The target was a type II toxin-antitoxin system RelE/ParE family toxin from an unclassified Sphingomonas.

Target sequence, possibly a single domain of the protein: MRKLRLSAVASADLRDIRQHSKTIFGAKVALDYMNGFRSVFGLLRERPLAGTVEEGLGQEVRKFSYRSHAVYYRFEDDVIDVIRILHHAQNARAQIGARQ

Starting antibody Fv, numbered sequentially along each chain: VH: EVQLQQSGPELVQPGASVKISCKTSGYNFTSSRMHWVKQSHGKSLEWIGGIKPKNGETSYKQSFKDKATLTVDKSSSTAYMELNSLTSEDSAVYYCATDFFDYWGQGTLVTVSA VL: DILLTQSPAILSVSPGERVSFSCRASQSVFFNLHWFQQRINGSPRLLIEYALDLVSGIPSRFSGSGSGTDFTLTINSVESEDIADYYCQQTFSTPTTFGSGTKLEIK

In silico complex, binder last:
């Protein structure tokens, strides 16, 4: 299986998502939602090209949707680098920016 | 086969500096971060910092920012850590490790004599 | 910094017994927790990554479980070669941190 790394900001995104879900829907729903992210990361480690290429977000950024959120990542040198995990209402271009 | 070969043990006086090398082979040195880890008094493992060989970018645990300096030589696929102003608290085994901690050097014992 | 607390400090078991190592994080580390073995005079050896995933070449008697703050490494039938110190590590938050370790002794 390929290696997967969360950026510091992506880790903060997960922490924020868990807290918001727990606050709104309670601990059990939040746990189920977060377990879904583990399943998504497992899928990406098996199928790194499963996400769609997102133009205008920089070099080879891919997006994989999961419920109300999307996982933004790169796949290079057999490593998955998770850049951000954003709610669909968020502006991905503003949150990620183009990188050269 | 991936290998990380560290320089040999060091016995040094307080106030001195030491530079530890970590020579790598069997993988693409420039595509993988290198980490350094301290192990004192048996069981404690403590991350010191890491370096990206591609561009020399470093990150350090706050407590090591004024103690350790990480560098690389891309032409020899070798990472270096320099420890300055040594005290007895710096006596430990020091490891280099690859990006995901899946390959480790054999360790370098540093002993700071009283 | 995220503190990882391992318990007990020492496990003493007979060959063939099942043994479990506990690691507790001071805050959630999601699934970004990894387990290492270190034999006397040896370097750390990665056993389990991402809480559950057995690393290639590691014997199937090793397994991991847990998520969030509570994690367990299990050896389902201990062998004499398993005499070592065992450490957990989190990579969810910078700086990466390691647990205090559990020593496994074989009677």
């Amino acid at each position: 299986m390929r290696k997967l790394r969360l950026s510091a900001v992506a880790s903060a995104d997960l922490r924020d998502i868990r807290q918001h879900s727990k606050t709104i829907f309670g601990a059990k729903v939040a746990l189920d939602y977060m377990n879904g992210f583990r399943s998504v990361f497992g899928l990406l480690r098996e199928r790194p090209l499963a996400g769609t290429v997102e133009e205008g977000l920089g070099q080879e950024v891919r997006k994989f949707s999961y419920r109300s959120h999307a996982v933004y990542y790169r796949f290079e040198d057999d490593v998955i680098d998770v850049i951000r995990i954003l709610h669909h209402a968020q502006n991905a271009r503003a949150q990620i920016g183009a990188r050269q | 086969e991936v290998q990380l070969q560290q320089s040999g043990p060091e016995l040094v006086q307080p106030g001195a500096s030491v530079k530890i090398s970590c020579k790598t082979s069997g993988y693409n040195f420039t595509s993988s971060r290198m980490h350094w880890v301290k192990q004192s008094h048996g069981k404690s493992l403590e991350w010191i910092g890491g370096i990206k060989p591609k561009n020399g970018e470093t990150s350090y645990k706050q407590s090591f920012k004024d103690k350790a300096t990480l560098t690389v030589d891309k032409s020899s696929s070798t990472a270096y850590m320099e420890l300055n102003s040594l005290t007895s608290e710096d006596s430990a085994v020091y490891y280099c490790a690859t990006d995901f901690f899946d390959y480790w050097g054999q360790g370098t014992l540093v002993t700071v004599s009283a | 910094d995220i503190l990882l607390t391992q318990s007990p400090a020492i496990l003493s078991v007979s060959p063939g017994e099942r043994v479990s190592f506990s690691c507790r994080a001071s805050q959630s580390v999601f699934f970004n927790l990894h387990w290492f073995q270190q034999r006397i005079n040896g370097s750390p050896r990665l056993l389990i990554e991402y809480a559950l995933d057995l690393v290639s070449g590691i014997p199937s008697r090793f397994s991991g479980s847990g998520s969030g703050t509570d994690f367990t490494l299990t050896i389902n039938s201990v062998e004499s070669e398993d005499i070592a110190d065992y450490y957990c590590q989190q990579t969810f938050s910078t700086p990466t941190t390691f647990g205090s370790g559990t020593k496994l002794e074989i009677k």

All structures and binding effects described here were predicted by computer, and none was measured in the laboratory.

The first candidate combined light-chain E49Q in the framework with light-chain S93W in CDR-L3, and was strongly disfavored by the calculation. In the parent sequence, E49 formed salt bridges with target K3 and R45, whereas S93 only grazed target R15. The variant could not be placed reliably on the target. Loss of the negative charge was a plausible cause, but its effect could not be separated from that of the bulky tryptophan.

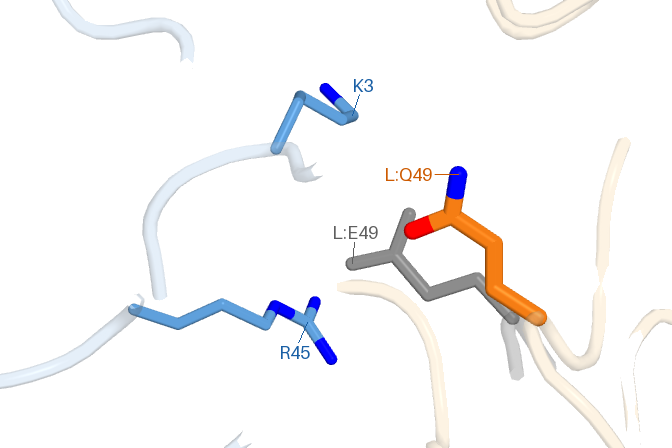
Light-chain E49Q is shown with target K3 and R45, with the old side chain in gray, the new one in orange and target residues in blue. Dashes in these pictures mark polar contacts in a single prediction; the text counts only contacts that most of the models share.

Heavy-chain F100I, in CDR-H3, was predicted to impair binding severely. The phenylalanine had rested against target K3, R5 and V79, and no dependable complex emerged with isoleucine. Hydrophobicity alone seemed insufficient: a flat ring may fit along lysine and arginine side chains better than a shorter, branched group.

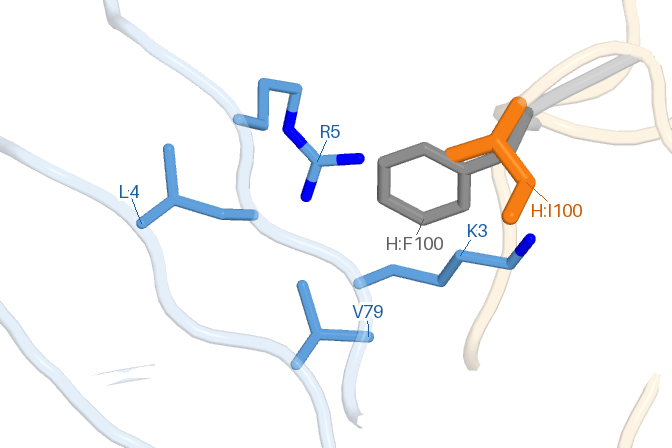
Heavy-chain F100I is laid onto the parent pose beside target K3, L4, R5 and V79.

With heavy-chain F100Y at the same position, the modelled interaction also became much weaker. Tyrosine kept the ring and added only a hydroxyl, yet the binding geometry became uncertain. This suggested that the site had little room for an extra polar group, or no partner for it. Phenylalanine was retained.

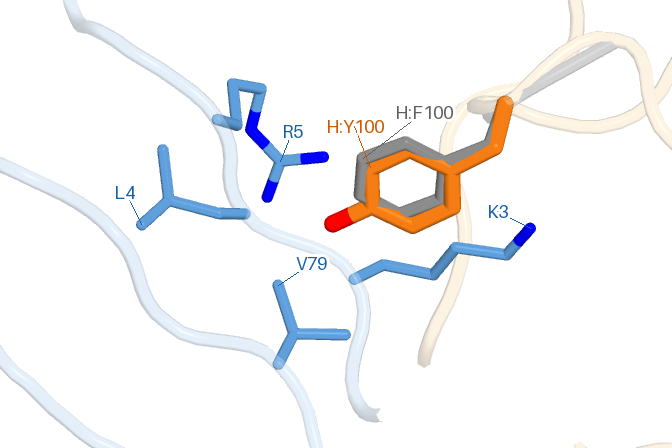
Heavy-chain F100Y is overlaid on the parent pose with target K3, L4, R5 and V79.

The candidate carrying light-chain F31Q, in CDR-L1, was expected to be a far weaker binder. F31 had lain against target R38, and the glutamine variant gave no trustworthy arrangement. An aromatic face offers arginine a broad, electron-rich surface, which a flexible amide probably could not replace.

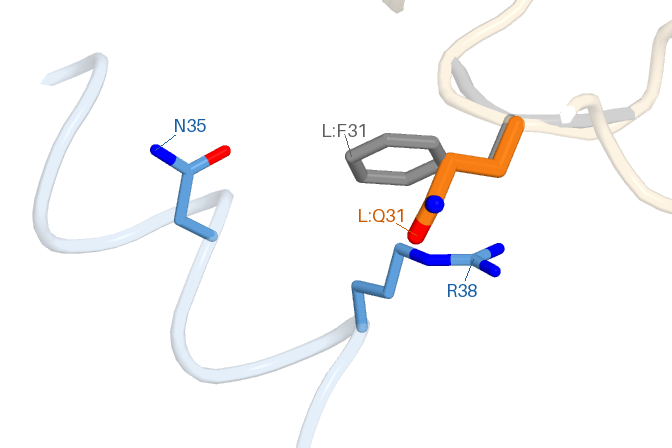
Light-chain F31Q is placed on the parent pose near target N35 and R38.

For the framework edit light-chain E49K, the predicted effect was strongly negative. It put a positive charge where glutamate had paired with target K3 and R45, and left the placement of the antibody unresolved. Together with the earlier glutamine variant, this pointed to a preference for an acid beside these basic residues.

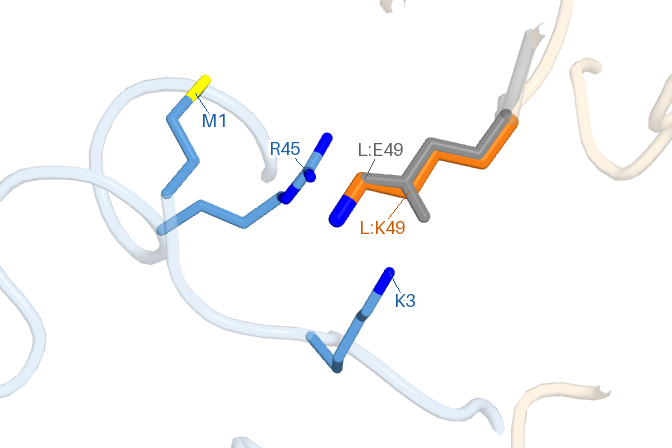
Light-chain E49K is superimposed on the parent pose with target M1, K3 and R45.

Light-chain Y50G, in CDR-L2, was predicted to improve binding, and this candidate became the parent sequence. The tyrosine had hydrogen-bonded to the backbone of target L4, made a backbone hydrogen bond with target R38 and leaned on target R45. Glycine kept only a glancing contact with R38. Elsewhere, light-chain S28 gained packing against target R18, and light-chain F30 against target R38. A small shift in the interface may have compensated, since the local losses did not explain the result.

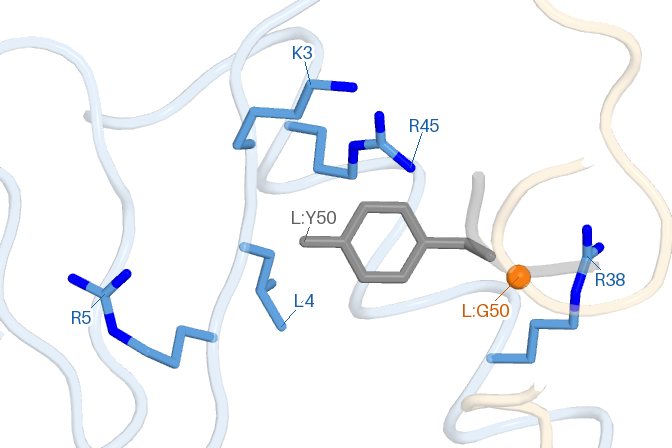
Light-chain Y50G is shown among target K3, L4, R5, R38 and R45.

Heavy-chain D99Y in CDR-H3 was next paired with light-chain F92L in CDR-L3. The calculation heavily disfavored the pair. D99 had formed a salt bridge with target R5, while F92 had covered target L6, S11, L14 and R15 and made a backbone hydrogen bond to S11. With a charge and a packing ring both replaced, and no credible complex to inspect, neither edit could be singled out.

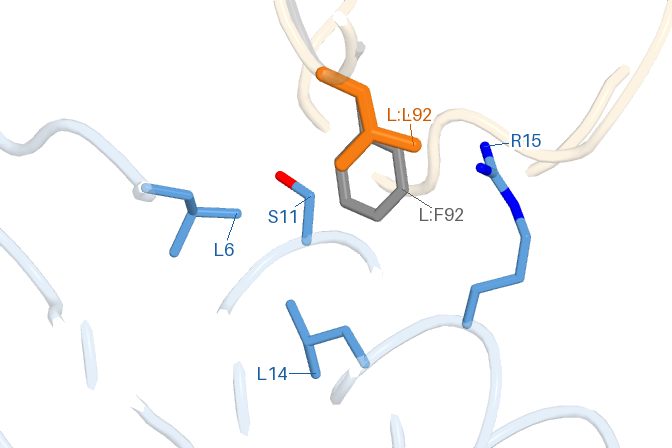
Light-chain F92L is laid onto the parent pose beside target L6, S11, L14 and R15.

When light-chain N32Q in CDR-L1 was combined with the reversion light-chain G50Y, the modelled interaction got stronger. Asparagine had scarcely reached target L6, but the longer glutamine packed against it. The restored tyrosine hydrogen-bonded to the backbone of target L4 and lay against L4 and R45. Light-chain S28, D53 and S93 lost their respective interactions with target R18, R38 and R15. This new parent sequence differed from the starting design only by N32Q, so that edit accounted for its predicted advantage over the start, probably through better reach toward L6.

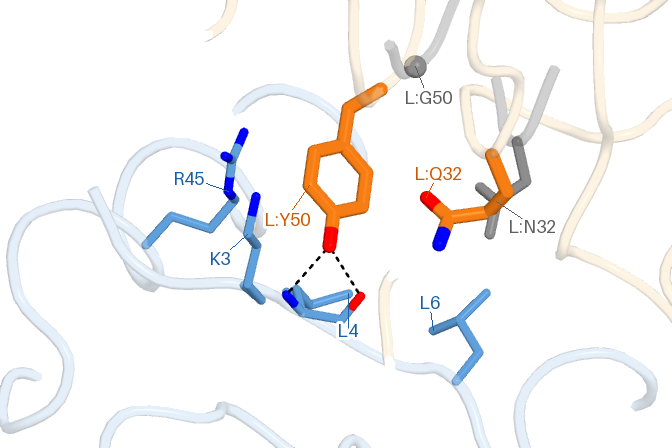
Light-chain G50Y and N32Q are shown with target K3, L4, L6 and R45.

Light-chain S93Q, in CDR-L3, left predicted binding essentially unchanged and was not kept. Glutamine formed a hydrogen bond to target R15, which serine had merely brushed. The bond may have only repaid the cost of shedding water and immobilizing flexible side chains.

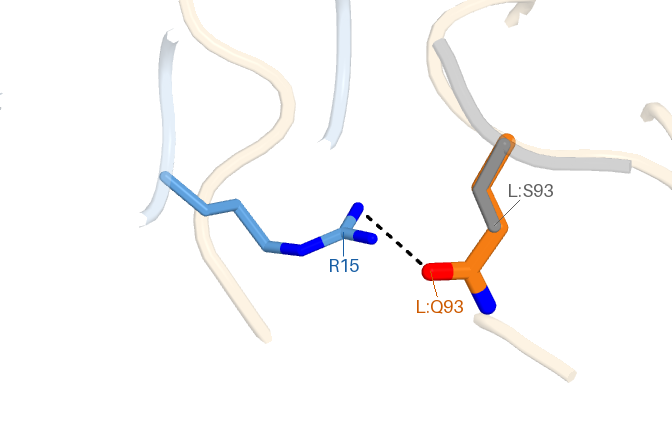
Light-chain S93Q is shown next to target R15.

Heavy-chain D99Y was then tried alone, and its predicted effect was large and negative. Tyrosine could not reproduce the salt bridge to target R5, and no well-defined binding mode was found. This edit might therefore have sufficed to explain the earlier result with light-chain F92L, leaving the effect of that leucine unknown.

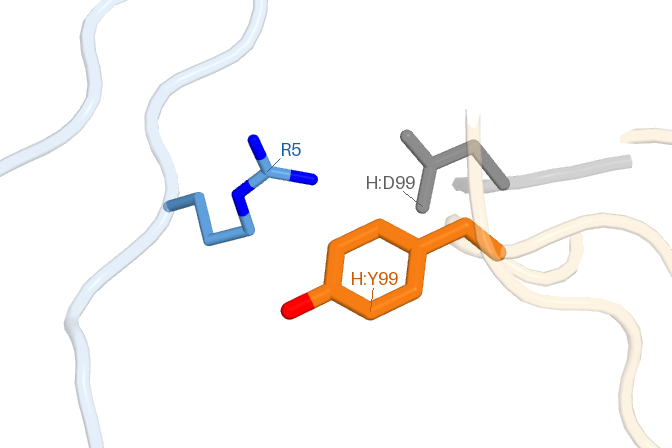
Heavy-chain D99Y is shown with target R5.

A candidate with heavy-chain D99N and light-chain F92N was expected to be a much weaker binder. The first edit preserved the size of the aspartate facing target R5 but removed its charge. The second took away the ring lying on target L6, S11 and L14. Either loss could have mattered, and the modelled complex was too uncertain to distinguish them.

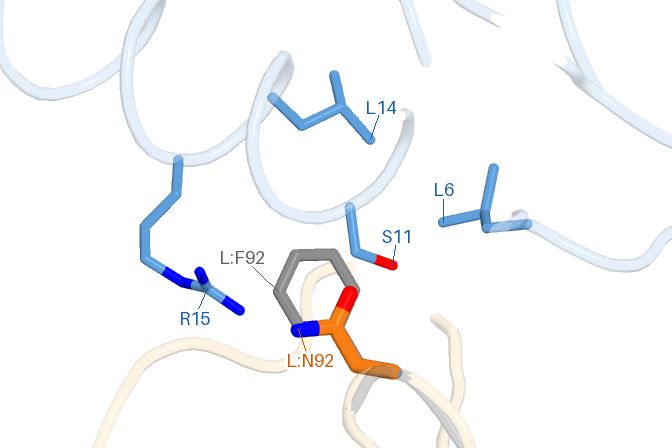
Light-chain F92N is overlaid on the parent pose with target L6, S11, L14 and R15.

Heavy-chain M34V in CDR-H1, light-chain Q32F in CDR-L1 and light-chain T91D in CDR-L3 were introduced together. The combination was favored by the calculation and became the parent sequence. Where glutamine had packed only against target L6, phenylalanine reached L4, L6 and F41, a hydrophobic patch well suited to a nonpolar ring. The other edited positions made no consistent target contact before or after.

Other parts of the interface also changed. Heavy-chain K54 gained salt bridges to target E76 and D77, light-chain F30 exchanged target F37 and F41 for R15, and heavy-chain R33 stopped packing against target R5. F32 offered the most direct explanation, although indirect contributions from V34 and D91 remained possible.

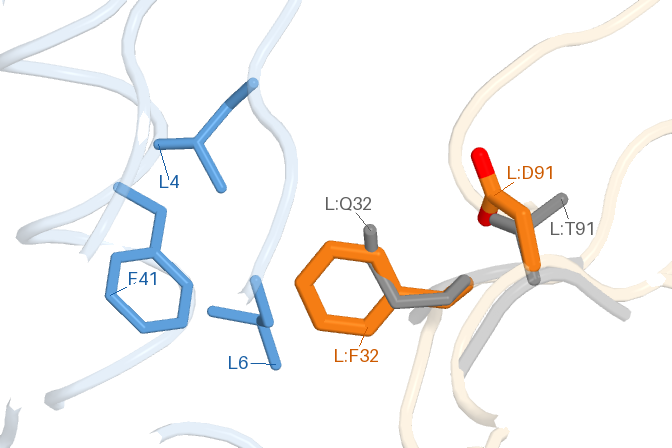
Light-chain Q32F and T91D are shown with target L4, L6 and F41.

Light-chain Y50Q, in CDR-L2, was predicted to impair binding greatly. Glutamine kept the backbone hydrogen bond with target R38 but lost both the bond to the backbone of target L4 and the packing against target R45. Those losses were an incomplete explanation, because glycine had given up the same contacts and been favored. Glycine may have allowed an adjustment that glutamine obstructed, or the intervening edits may have made tyrosine more important.

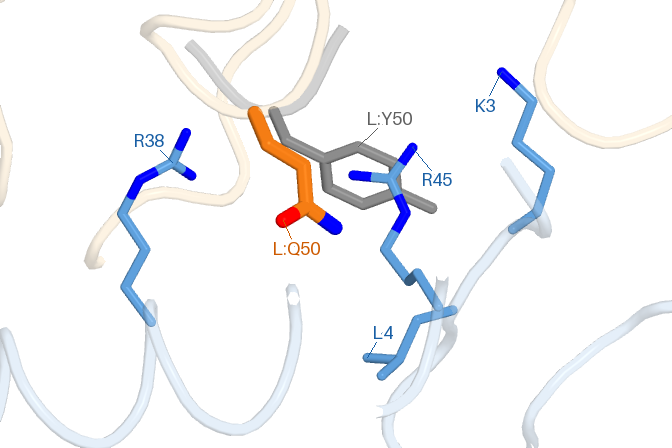
Light-chain Y50Q is shown among target K3, L4, R38 and R45.

With heavy-chain S31G in CDR-H1 and heavy-chain D99E in CDR-H3, the modelled interaction got weaker. Glycine gave up most of serine's contact with target D77, while glutamate maintained the salt bridge to target R5. Light-chain Y50 gained packing against target L4, but heavy-chain K54 lost its salt bridges to target E76 and D77. Either the longer acid or a more flexible CDR-H1 could have disturbed that region.

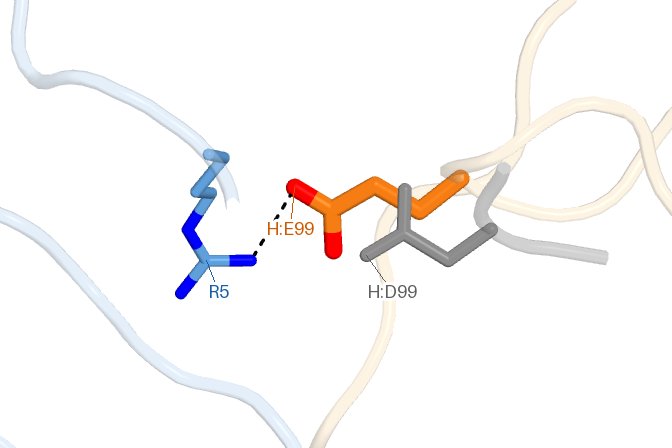
Heavy-chain D99E is shown beside target R5.

Heavy-chain T30P and R33L in CDR-H1, together with light-chain F30R in CDR-L1, were sharply disfavored by the calculation. Heavy-chain T30 had hardly touched target D77, and R33 had sat near the like charge of target R5. Light-chain F30 had packed against target L14, R15, R18 and M34. The variant had no reliable bound orientation. Any relief of repulsion at heavy-chain position 33 may have been outweighed by placing arginine near target R15 and R18, or by proline distorting its loop.

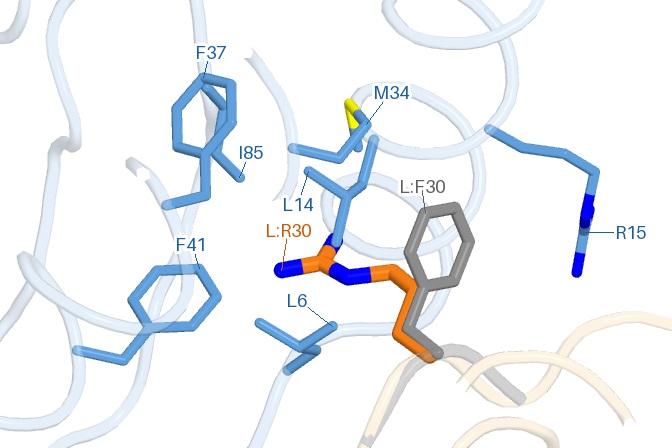
Light-chain F30R is laid onto the parent pose with target L6, L14, R15, M34, F37, F41 and I85.

The best design overall differed from the start by heavy-chain M34V and light-chain N32F and T91D. It was expected to be a far stronger binder than the starting design, and its interface was predicted with confidence.

Final sequence: VH: EVQLQQSGPELVQPGASVKISCKTSGYNFTSSRVHWVKQSHGKSLEWIGGIKPKNGETSYKQSFKDKATLTVDKSSSTAYMELNSLTSEDSAVYYCATDFFDYWGQGTLVTVSA VL: DILLTQSPAILSVSPGERVSFSCRASQSVFFFLHWFQQRINGSPRLLIEYALDLVSGIPSRFSGSGSGTDFTLTINSVESEDIADYYCQQDFSTPTTFGSGTKLEIK

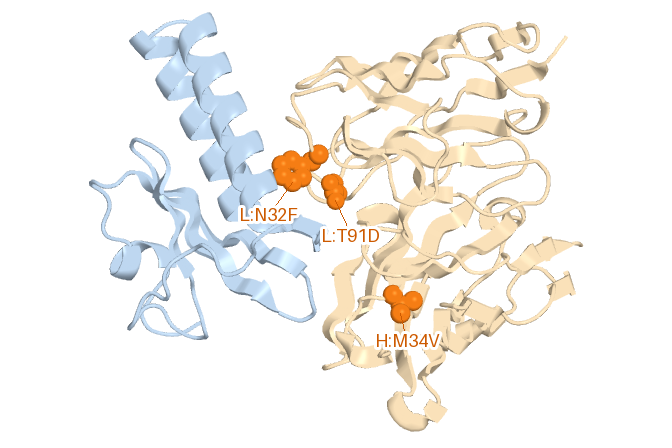
The whole final complex is shown with the target in pale blue, the binder in pale orange and the side chains that differ from the start as orange spheres.

Against this target, the predictions favored acids facing the basic residues: heavy-chain D99 at target R5, and light-chain E49 at target K3 and R45. Heavy-chain D102 and light-chain D53 added salt bridges to the same basic surface, and heavy-chain K54 met target E76 and D77, although these binder positions were never varied.

Packing was carried largely by aromatic rings. The predictions favored phenylalanine at heavy-chain 100 against target K3, R5 and V79, and at light-chain 31 against target R38. Combined edits gave less direct support for light-chain F32 on target L4, L6 and F41, and for light-chain F30 and F92 along the helix bearing target S11 to R18. Light-chain 50 depended on context, with tyrosine much preferred to glutamine in the final setting. The calculations argued against removing or reversing the salt-bridging negative charges, trading interface phenylalanines for polar residues, and replacing heavy-chain F100 even with isoleucine or tyrosine.